Substitutions in a nanobody directed at a SWIM-type domain-containing protein

The target is a SWIM-type domain-containing protein from Methanomicrobiales, with the sequence: MINPWVLLQSEKRLTGEGRRAIIHAYQERGEKAILAAEHGNVKKYIDFWVVVGRRDEYIVEDGFCTCDDFLYRGGECWHSIAVRIARCCSLFEEFDLYYHEKGTGEQQTIYGDEQNV

The binder is a nanobody, numbered sequentially along its chain, that begins as: EVQVVESGGGLVQPGGSLRLSCAASGFTFSPGNYALAWYRQAPGNQHERVAIIFPFNYARYPDSVKGRFTISRDNAKNTGYLQMNSLKSEDTAVYYCARIRLGRGGGRIGIYWGQGTQVTVSS

Predicted structure:
């Protein structure tokens, strides 16, 4: 099986061959990552890559993710795989906003109280 | 209520050093569930993140400050720091601390900002 990242970088699209290569390499994590990328759950803000789950959000940096799988296991989690797919295939929504400017976060983002009035 | 207060800014000559502090109250850091970041904004520019430290001391820096700036935190004091060495005139900006509650265990990400502290690098 060809390296999925060589294939995705070459094609710039998530083809049927690309999907099979990702799933072969990563199994369930690959399946989750593909679904997240295709469903618009990978978002790029000025300061963060974010993967949106059902009730939570994860910051993904190159070589790092804030999820429990990465923090305790240290390997590639499905969130990191999703961002990598999204970057190769342009399957992300990009915002000209800092993350805190999206209007929501855990209990609010504050530059002092003025942003909440 | 969560409060974040930066301090340690000032006037310094090129090549000098400053250490910024970021004190917080209204919540206690859990080492595994909070990140700390420093942003800066110079007149006419957008905010630039110049350092972030995640749990287990994973730190990241942009190329513009890599090797000169060091982010750290002292969880017992609920305080974060930015050590800035070899300062250049281009580092002149207001520096903001951001404290980030990570959503470990399924929660939402929360971000809490300070008011900023001025750093001026000038001859």
């Amino acid at each position: 099986m060809i390296n999925p990242w060589v294939l995705l970088q070459s094609e710039k699209r998530l083809t049927g061959e690309g999907r099979r290569a990702i799933i072969h390499a990563y199994q369930e994590r690959g399946e989750k990552a593909i679904l997240a990328a295709e469903h618009g759950n990978v978002k790029k803000y000025i300061d963060f890559w974010v993967v949106v789950g059902r009730r939570d959000e994860y910051i993904v940096e190159d070589g790092f993710c804030t999820c429990d799988d990465f923090l305790y296991r240290g390997g590639e989690c499905w969130h990191s795989i999703a961002v990598r797919i999204a970057r190769c295939c342009s399957l992300f929504e990009e915002f000209d906003l800092y993350y805190h400017e999206k209007g929501t976060g855990e209990q609010q983002t504050i530059y002092g109280d003025e942003q909440n009035v | 209520e969560v409060q974040v207060v930066e301090s340690g800014g000032g006037l310094v000559q090129p090549g000098g050093s400053l250490r910024l502090s970021c004190a917080a109250s209204g919540f206690t850091f859990s080492p595994g569930n909070y990140a700390l970041a420093w942003y800066r904004q110079a007149p006419g520019n957008q905010h630039e993140r110049v350092a972030i430290i995640f749990p287990f001391n994973y730190a990241r820096y942009p190329d513009s400050v890599k090797g000169r700036f060091t982010i750290s935190r002292d969880n017992a004091k609920n305080t974060g720091y930015l050590q800035m060495n070899s300062l250049k005139s281009e580092d002149t900006a207001v520096y903001y601390c951001a404290r980030i509650r990570l959503g470990r265990g399924g929660g939402r990400i929360g971000i809490y900002w300070g008011q900023g502290t001025q750093v001026t690098v000038s001859s």

All structures and binding effects described here are predictions, and none has been measured.

The first round makes the substitution F54Y in CDR2, where the phenylalanine rests against target residues I59, E61, F64 and T66. The variant scores above the starting design and becomes the parent sequence. Tyrosine keeps the same neighbours and adds a hydrogen bond to target E61, which also forms a new salt bridge with binder R60. The likely advantage is that the ring still covers the nonpolar part of the patch while the hydroxyl engages its carboxylate.

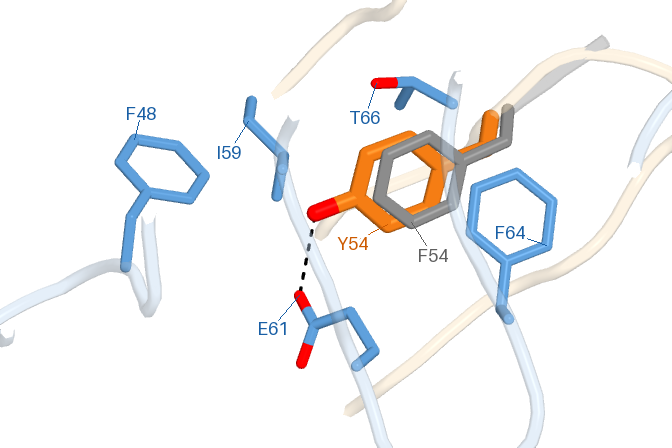
F54Y is shown with the old side chain in gray, the new one in orange, and target residues F48, I59, E61, F64 and T66 in blue. Only one of the repeated predictions is pictured each time, with dashes for its possible hydrogen bonds; the description keeps to bonds found in a majority of the models.

The second round tries I52E, replacing a CDR2 isoleucine that lies against target F48. By the model, this variant is far less likely to bind than the parent sequence. No reliable arrangement of the complex emerges, so the new contacts are unknown. A carboxylate beside a phenyl ring would probably lose water without finding a polar partner.

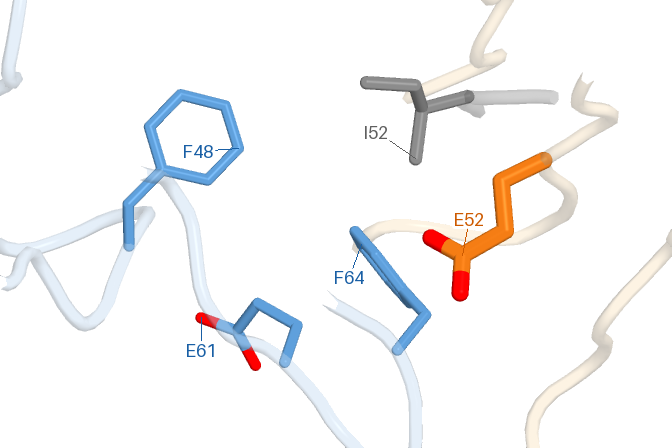
I52E is shown with target residues F48, E61 and F64.

In the third round, G32N+F56I alters a CDR1 glycine that only grazes target L71 and Y72, and a CDR2 phenylalanine that contacts L71. The pair scores above the parent sequence and is carried forward with F54Y. Binder N32 remains peripheral, while I56 lies against target F64. Binder Y58 gains a hydrogen bond to the backbone of target E61, binder R60 moves its salt bridge from E61 to D62, and binder Q46 leaves target Y98. The changes in CDR2 suggest a better seating of that loop, although neither substitution can be credited alone.

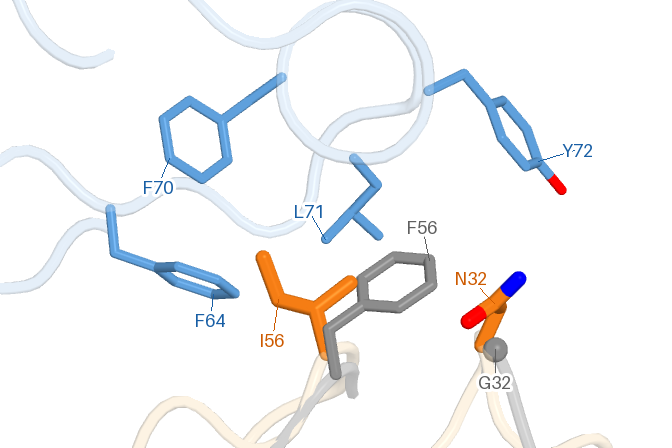
G32N+F56I is shown with target residues F64, F70, L71 and Y72.

The fourth round introduces G110K at a CDR3 position with no lasting target contact. It scores about level with the parent sequence and is not retained. The lysine also finds no steady partner, and probably faces solvent. Nearby, binder R108 reaches target R55 and binder I111 loses target H100, with no evident net effect.

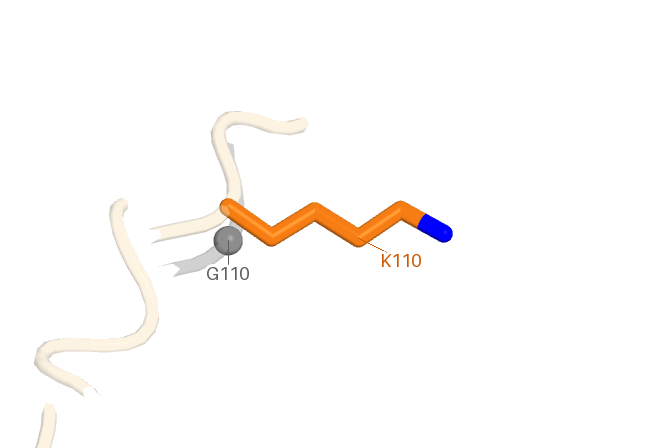
G110K is shown, with no target residue near enough to draw.

The fifth round combines that substitution with one in CDR2, giving A59I+G110K. Neither original residue engages the target consistently. By the model, the variant is about as likely to bind as the parent sequence, which stays in place. The larger side chains make no steady contact either, which would explain why they are tolerated without benefit.

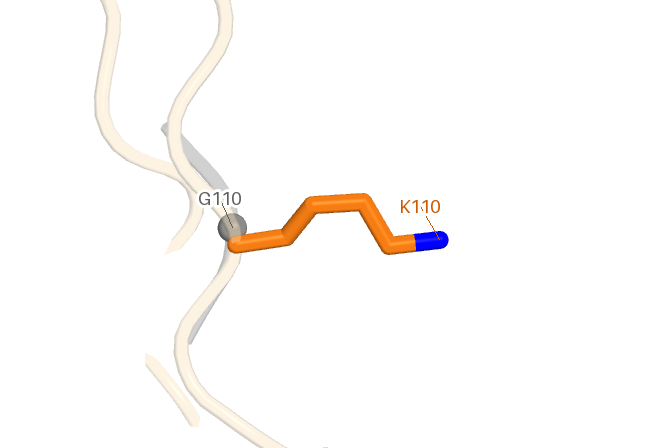
G110K from the A59I+G110K pair is shown, with no target residue within drawing range.

The sixth round makes I100L+I109W in CDR3. Binder I100 only brushes target F48, whereas I109 sits against target E57, I59 and Y99. The result scores far below the parent sequence. Although L100 now contacts F48, W109 has no stable partner and the binder shifts, separating its R104 from target L71 and its I111 from target Y99. The indole may be too bulky for the space isoleucine fills, but a contribution from I100L cannot be excluded.

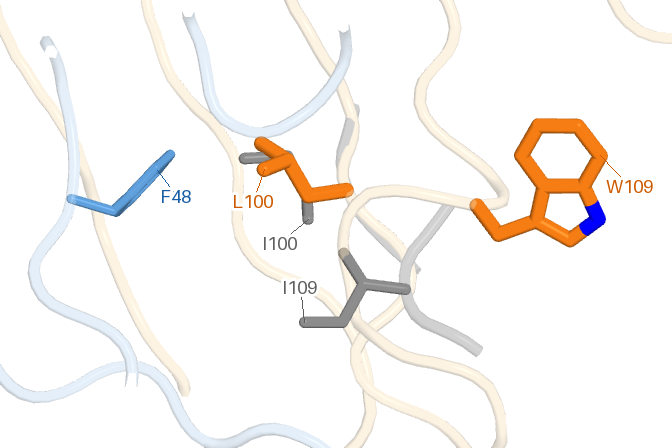
I100L+I109W is shown with target F48, the old binder being laid onto the new pose.

In the seventh round, Y54F removes the hydroxyl from the CDR2 tyrosine that covers target I59, E61, F64 and T66 and hydrogen-bonds to E61. The model rates binding as far less likely. Phenylalanine touches the same residues, but the hydrogen bond is gone and the pose moves. Binder Y58 loses its bond to the target E61 backbone and binder P55 leaves target L71, while binder Q46 regains target Y98. This loss is larger than the gain in the first round, suggesting that the hydroxyl matters more once N32 and I56 are present.

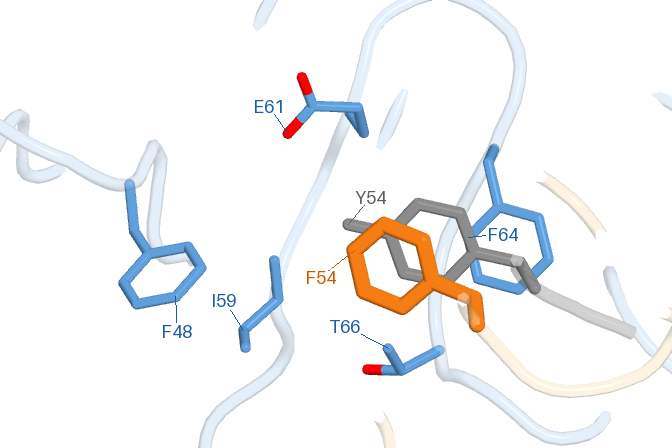
Y54F is shown among target residues F48, I59, E61, F64 and T66.

The eighth round, I109V, shortens the CDR3 side chain that meets target E57, I59 and Y99. This variant scores far below the parent sequence. Valine keeps I59 and Y99 but no longer reaches E57. As the binder repositions, its I100 gains target F48, its I111 loses target Y99, and its Y58 loses the bond to the target E61 backbone. Such a response to removing one carbon suggests that the full length of isoleucine helps hold the binder in register.

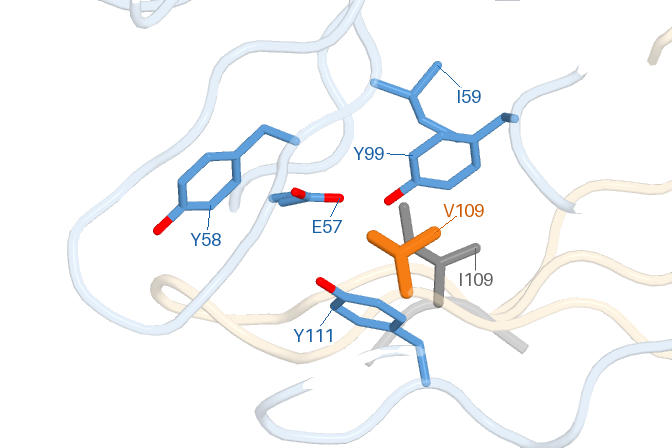
I109V is shown with target residues E57, Y58, I59, Y99 and Y111.

The ninth round tests G107Y, at a CDR3 glycine that skims target R55, D56 and E57. Predicted binding is essentially unchanged, and the parent sequence is kept. The tyrosine only skims R55 and D56. In a shifted pose, binder G103 makes a backbone-to-backbone hydrogen bond with target E57 and binder R104 bonds to the backbone of target T66, while binder I111 leaves target H100. The loop appears to accommodate the ring without making use of it.

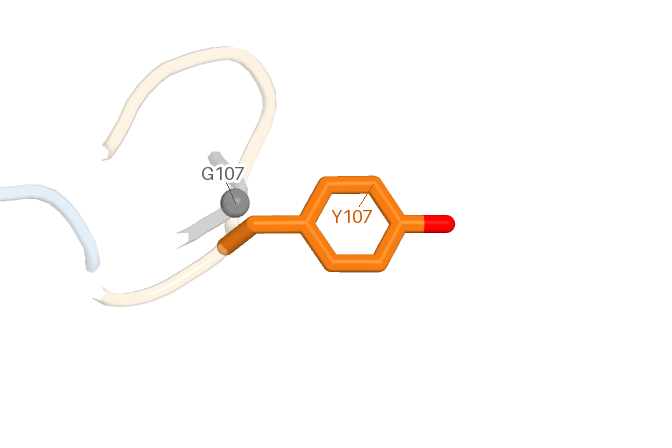
G107Y is shown, with no target residue close enough to include.

The tenth round pairs substitutions in CDR2 and CDR3, Y58R+G103H. Binder Y58 lies against target F64 and bonds to the E61 backbone, while G103 has only glancing contact with target D56. The pair scores below the parent sequence. Arginine keeps F64 but bonds to the backbone of target G63, and H103 stays marginal. The pose changes, and binder R60 trades its salt bridge with target D62 for a bond to that residue's backbone. New CDR3 hydrogen bonds to target D56 and Y99 apparently fail to offset the disturbance, for which either substitution could be responsible.

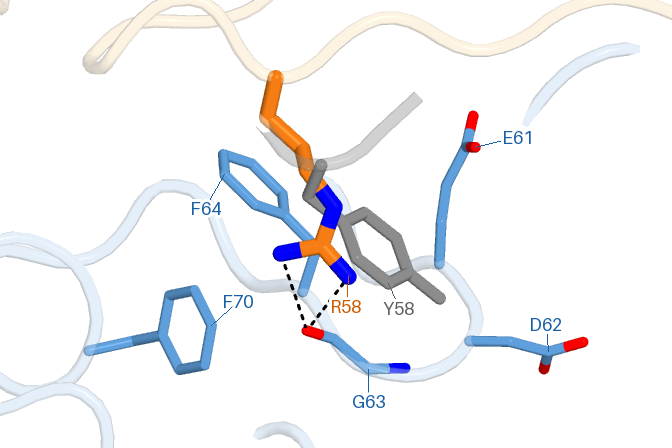
Y58R is shown with target residues E61, D62, G63, F64 and F70.

In the eleventh round, P55M+G103N replaces the CDR2 proline that contacts target L71 and the CDR3 glycine at the edge of target D56. The variant is less likely to bind, by the model. Methionine reaches both F64 and L71 of the target, while N103 only grazes D56 and E57. The binder moves, and its I56 loses F64, its Y58 loses the E61 backbone bond, and its R60 loses the D62 salt bridge. Despite some new contacts elsewhere, methionine may compete with I56 or loosen a turn that proline stiffens, though its effect is not isolated.

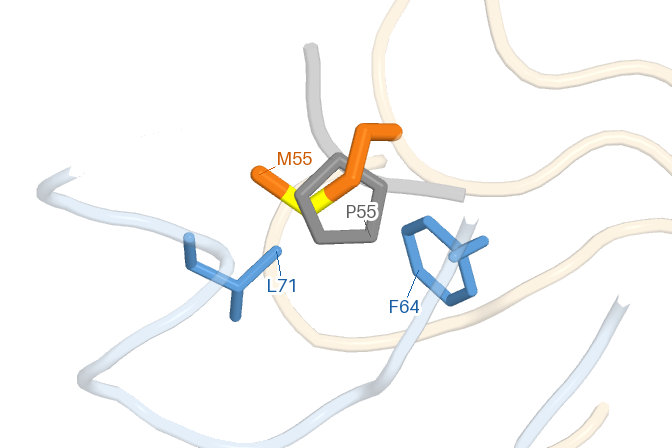
P55M is shown beside target residues F64 and L71.

The twelfth round makes Y58F+R108P, changing the CDR2 tyrosine that engages target F64 and the E61 backbone, and a CDR3 arginine with no steady partner. The combination scores far below the parent sequence. F58 keeps F64 but cannot form the hydrogen bond. P108 contacts target I59 and Y99, and the CDR3 backbone gains bonds to Y99 and T66. In the altered pose, however, binder P55 leaves target L71, binder L102 leaves target T66, and the salt bridge to target D62 breaks. The missing hydroxyl, a loop reshaped by proline, or both could account for the decline.

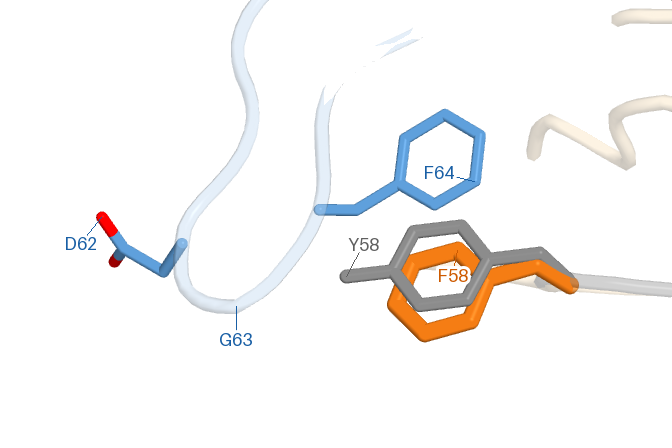
Y58F is shown with target residues D62, G63 and F64, the old binder being laid onto the new pose.

The thirteenth round applies Y54V to the CDR2 tyrosine spanning target I59, E61, F64 and T66. By the model, binding becomes far less likely. The complex cannot be placed with confidence, so no new contacts can be assigned. Valine is presumably too short to cover the patch, and it offers E61 no hydrogen bond.

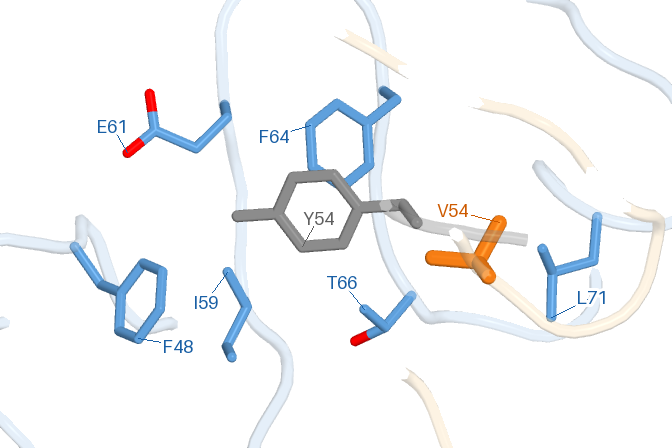
Y54V is shown with target residues F48, I59, E61, F64, T66 and L71.

The fourteenth round, Y54R, puts a positive charge where the same tyrosine bonds to target E61. It scores far below the parent sequence, again without a trustworthy pose. Arginine could in principle pair with the glutamate, but its flexible, charged side chain is probably a poor replacement for a ring beside target I59 and F64.

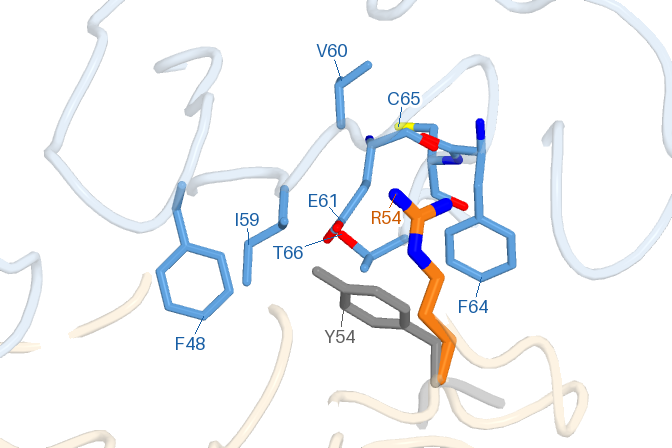
Y54R is laid onto the earlier design's pose, with target residues F48, I59, V60, E61, F64, C65 and T66.

In the fifteenth round, G106N changes a CDR3 glycine lying at the fringe of target R55 and D56. The variant scores about the same as the parent sequence and is not adopted. The backbones of binder G105 and N106 bond to target D56, that of binder I109 bonds to target Y99, and binder R108 meets target K102, while binder R104 loses target L71. The added hydrogen bonds may be worth little because they largely replace bonds to water.

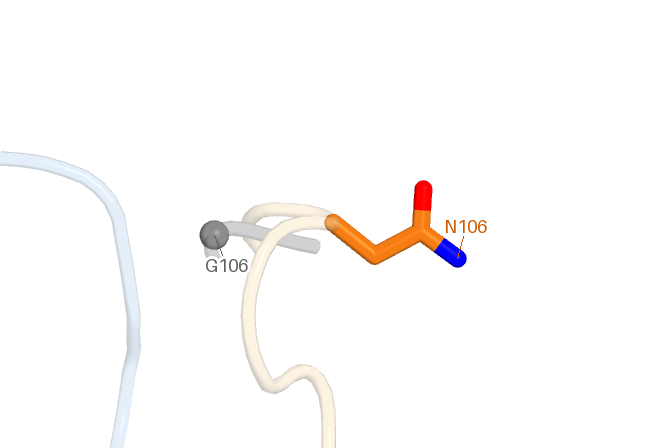
G106N is shown with the old binder laid onto the new pose and no target residue near enough to draw.

The sixteenth round makes I56G, removing the CDR2 side chain that rests on target F64. The model finds this variant less likely to bind than the parent sequence. Glycine makes no lasting contact, and as the pose shifts, binder P55 loses target L71 and binder Y58 loses its bond to the target E61 backbone. Reduced nonpolar contact and a more flexible loop are both plausible causes.

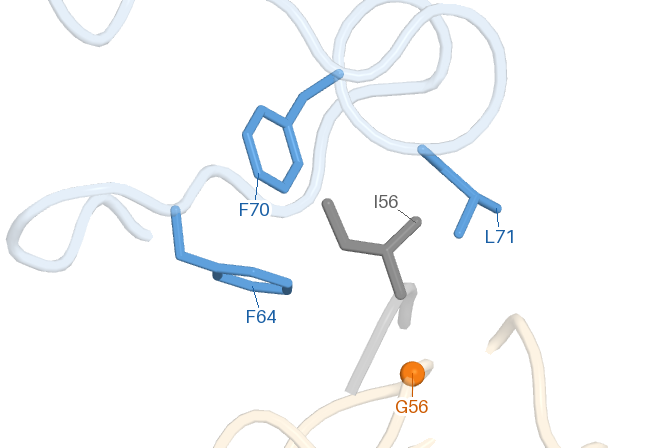
I56G is shown with target residues F64, F70 and L71.

The best design overall carries G32N+F54Y+F56I. It scores far above the starting design, and its interface is predicted with confidence. Its sequence is: EVQVVESGGGLVQPGGSLRLSCAASGFTFSPNNYALAWYRQAPGNQHERVAIIYPINYARYPDSVKGRFTISRDNAKNTGYLQMNSLKSEDTAVYYCARIRLGRGGGRIGIYWGQGTQVTVSS

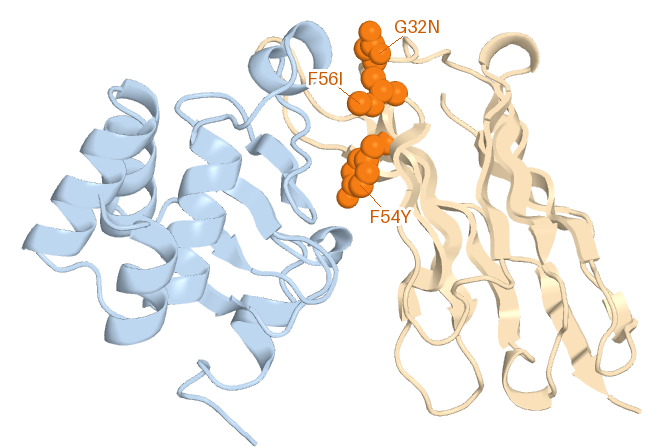
The final complex is shown with the target in pale blue, the binder in pale orange, and the side chains of G32N+F54Y+F56I as orange spheres.

The predictions favor a binder whose CDR2 covers the target surface around I59, E61, F64 and T66. Binder position 54 is best served by tyrosine, which supplies both a ring and a hydrogen bond to E61; phenylalanine, valine and arginine all fall short. Around it, the favored binder has nonpolar I52 against target F48, I56 against F64 and P55 against L71, with Y58 bonded to the E61 backbone and R60 paired with D62. The case for P55 and Y58 rests on paired substitutions, although every variant that loses the Y58 hydrogen bond scores lower.

In CDR3, the predictions favor isoleucine at binder position 109, fitted against target E57, I59 and Y99. Other modelled contacts come from residues that are never varied: binder L102 meets target T66, R104 meets D68, L71 and Y72, and I111 meets Y99 and H100, while framework residues Y39, H47, R49 and W113 together engage target D47, E61, Y98 and H100. The substitutions tried at binder positions 59, 106, 107 and 110 bring no predicted gain. The changes to avoid are a negative charge at binder position 52, loss of the ring or hydroxyl at 54, removal of the side chain at 56, and a shorter or, probably, much bulkier residue at 109.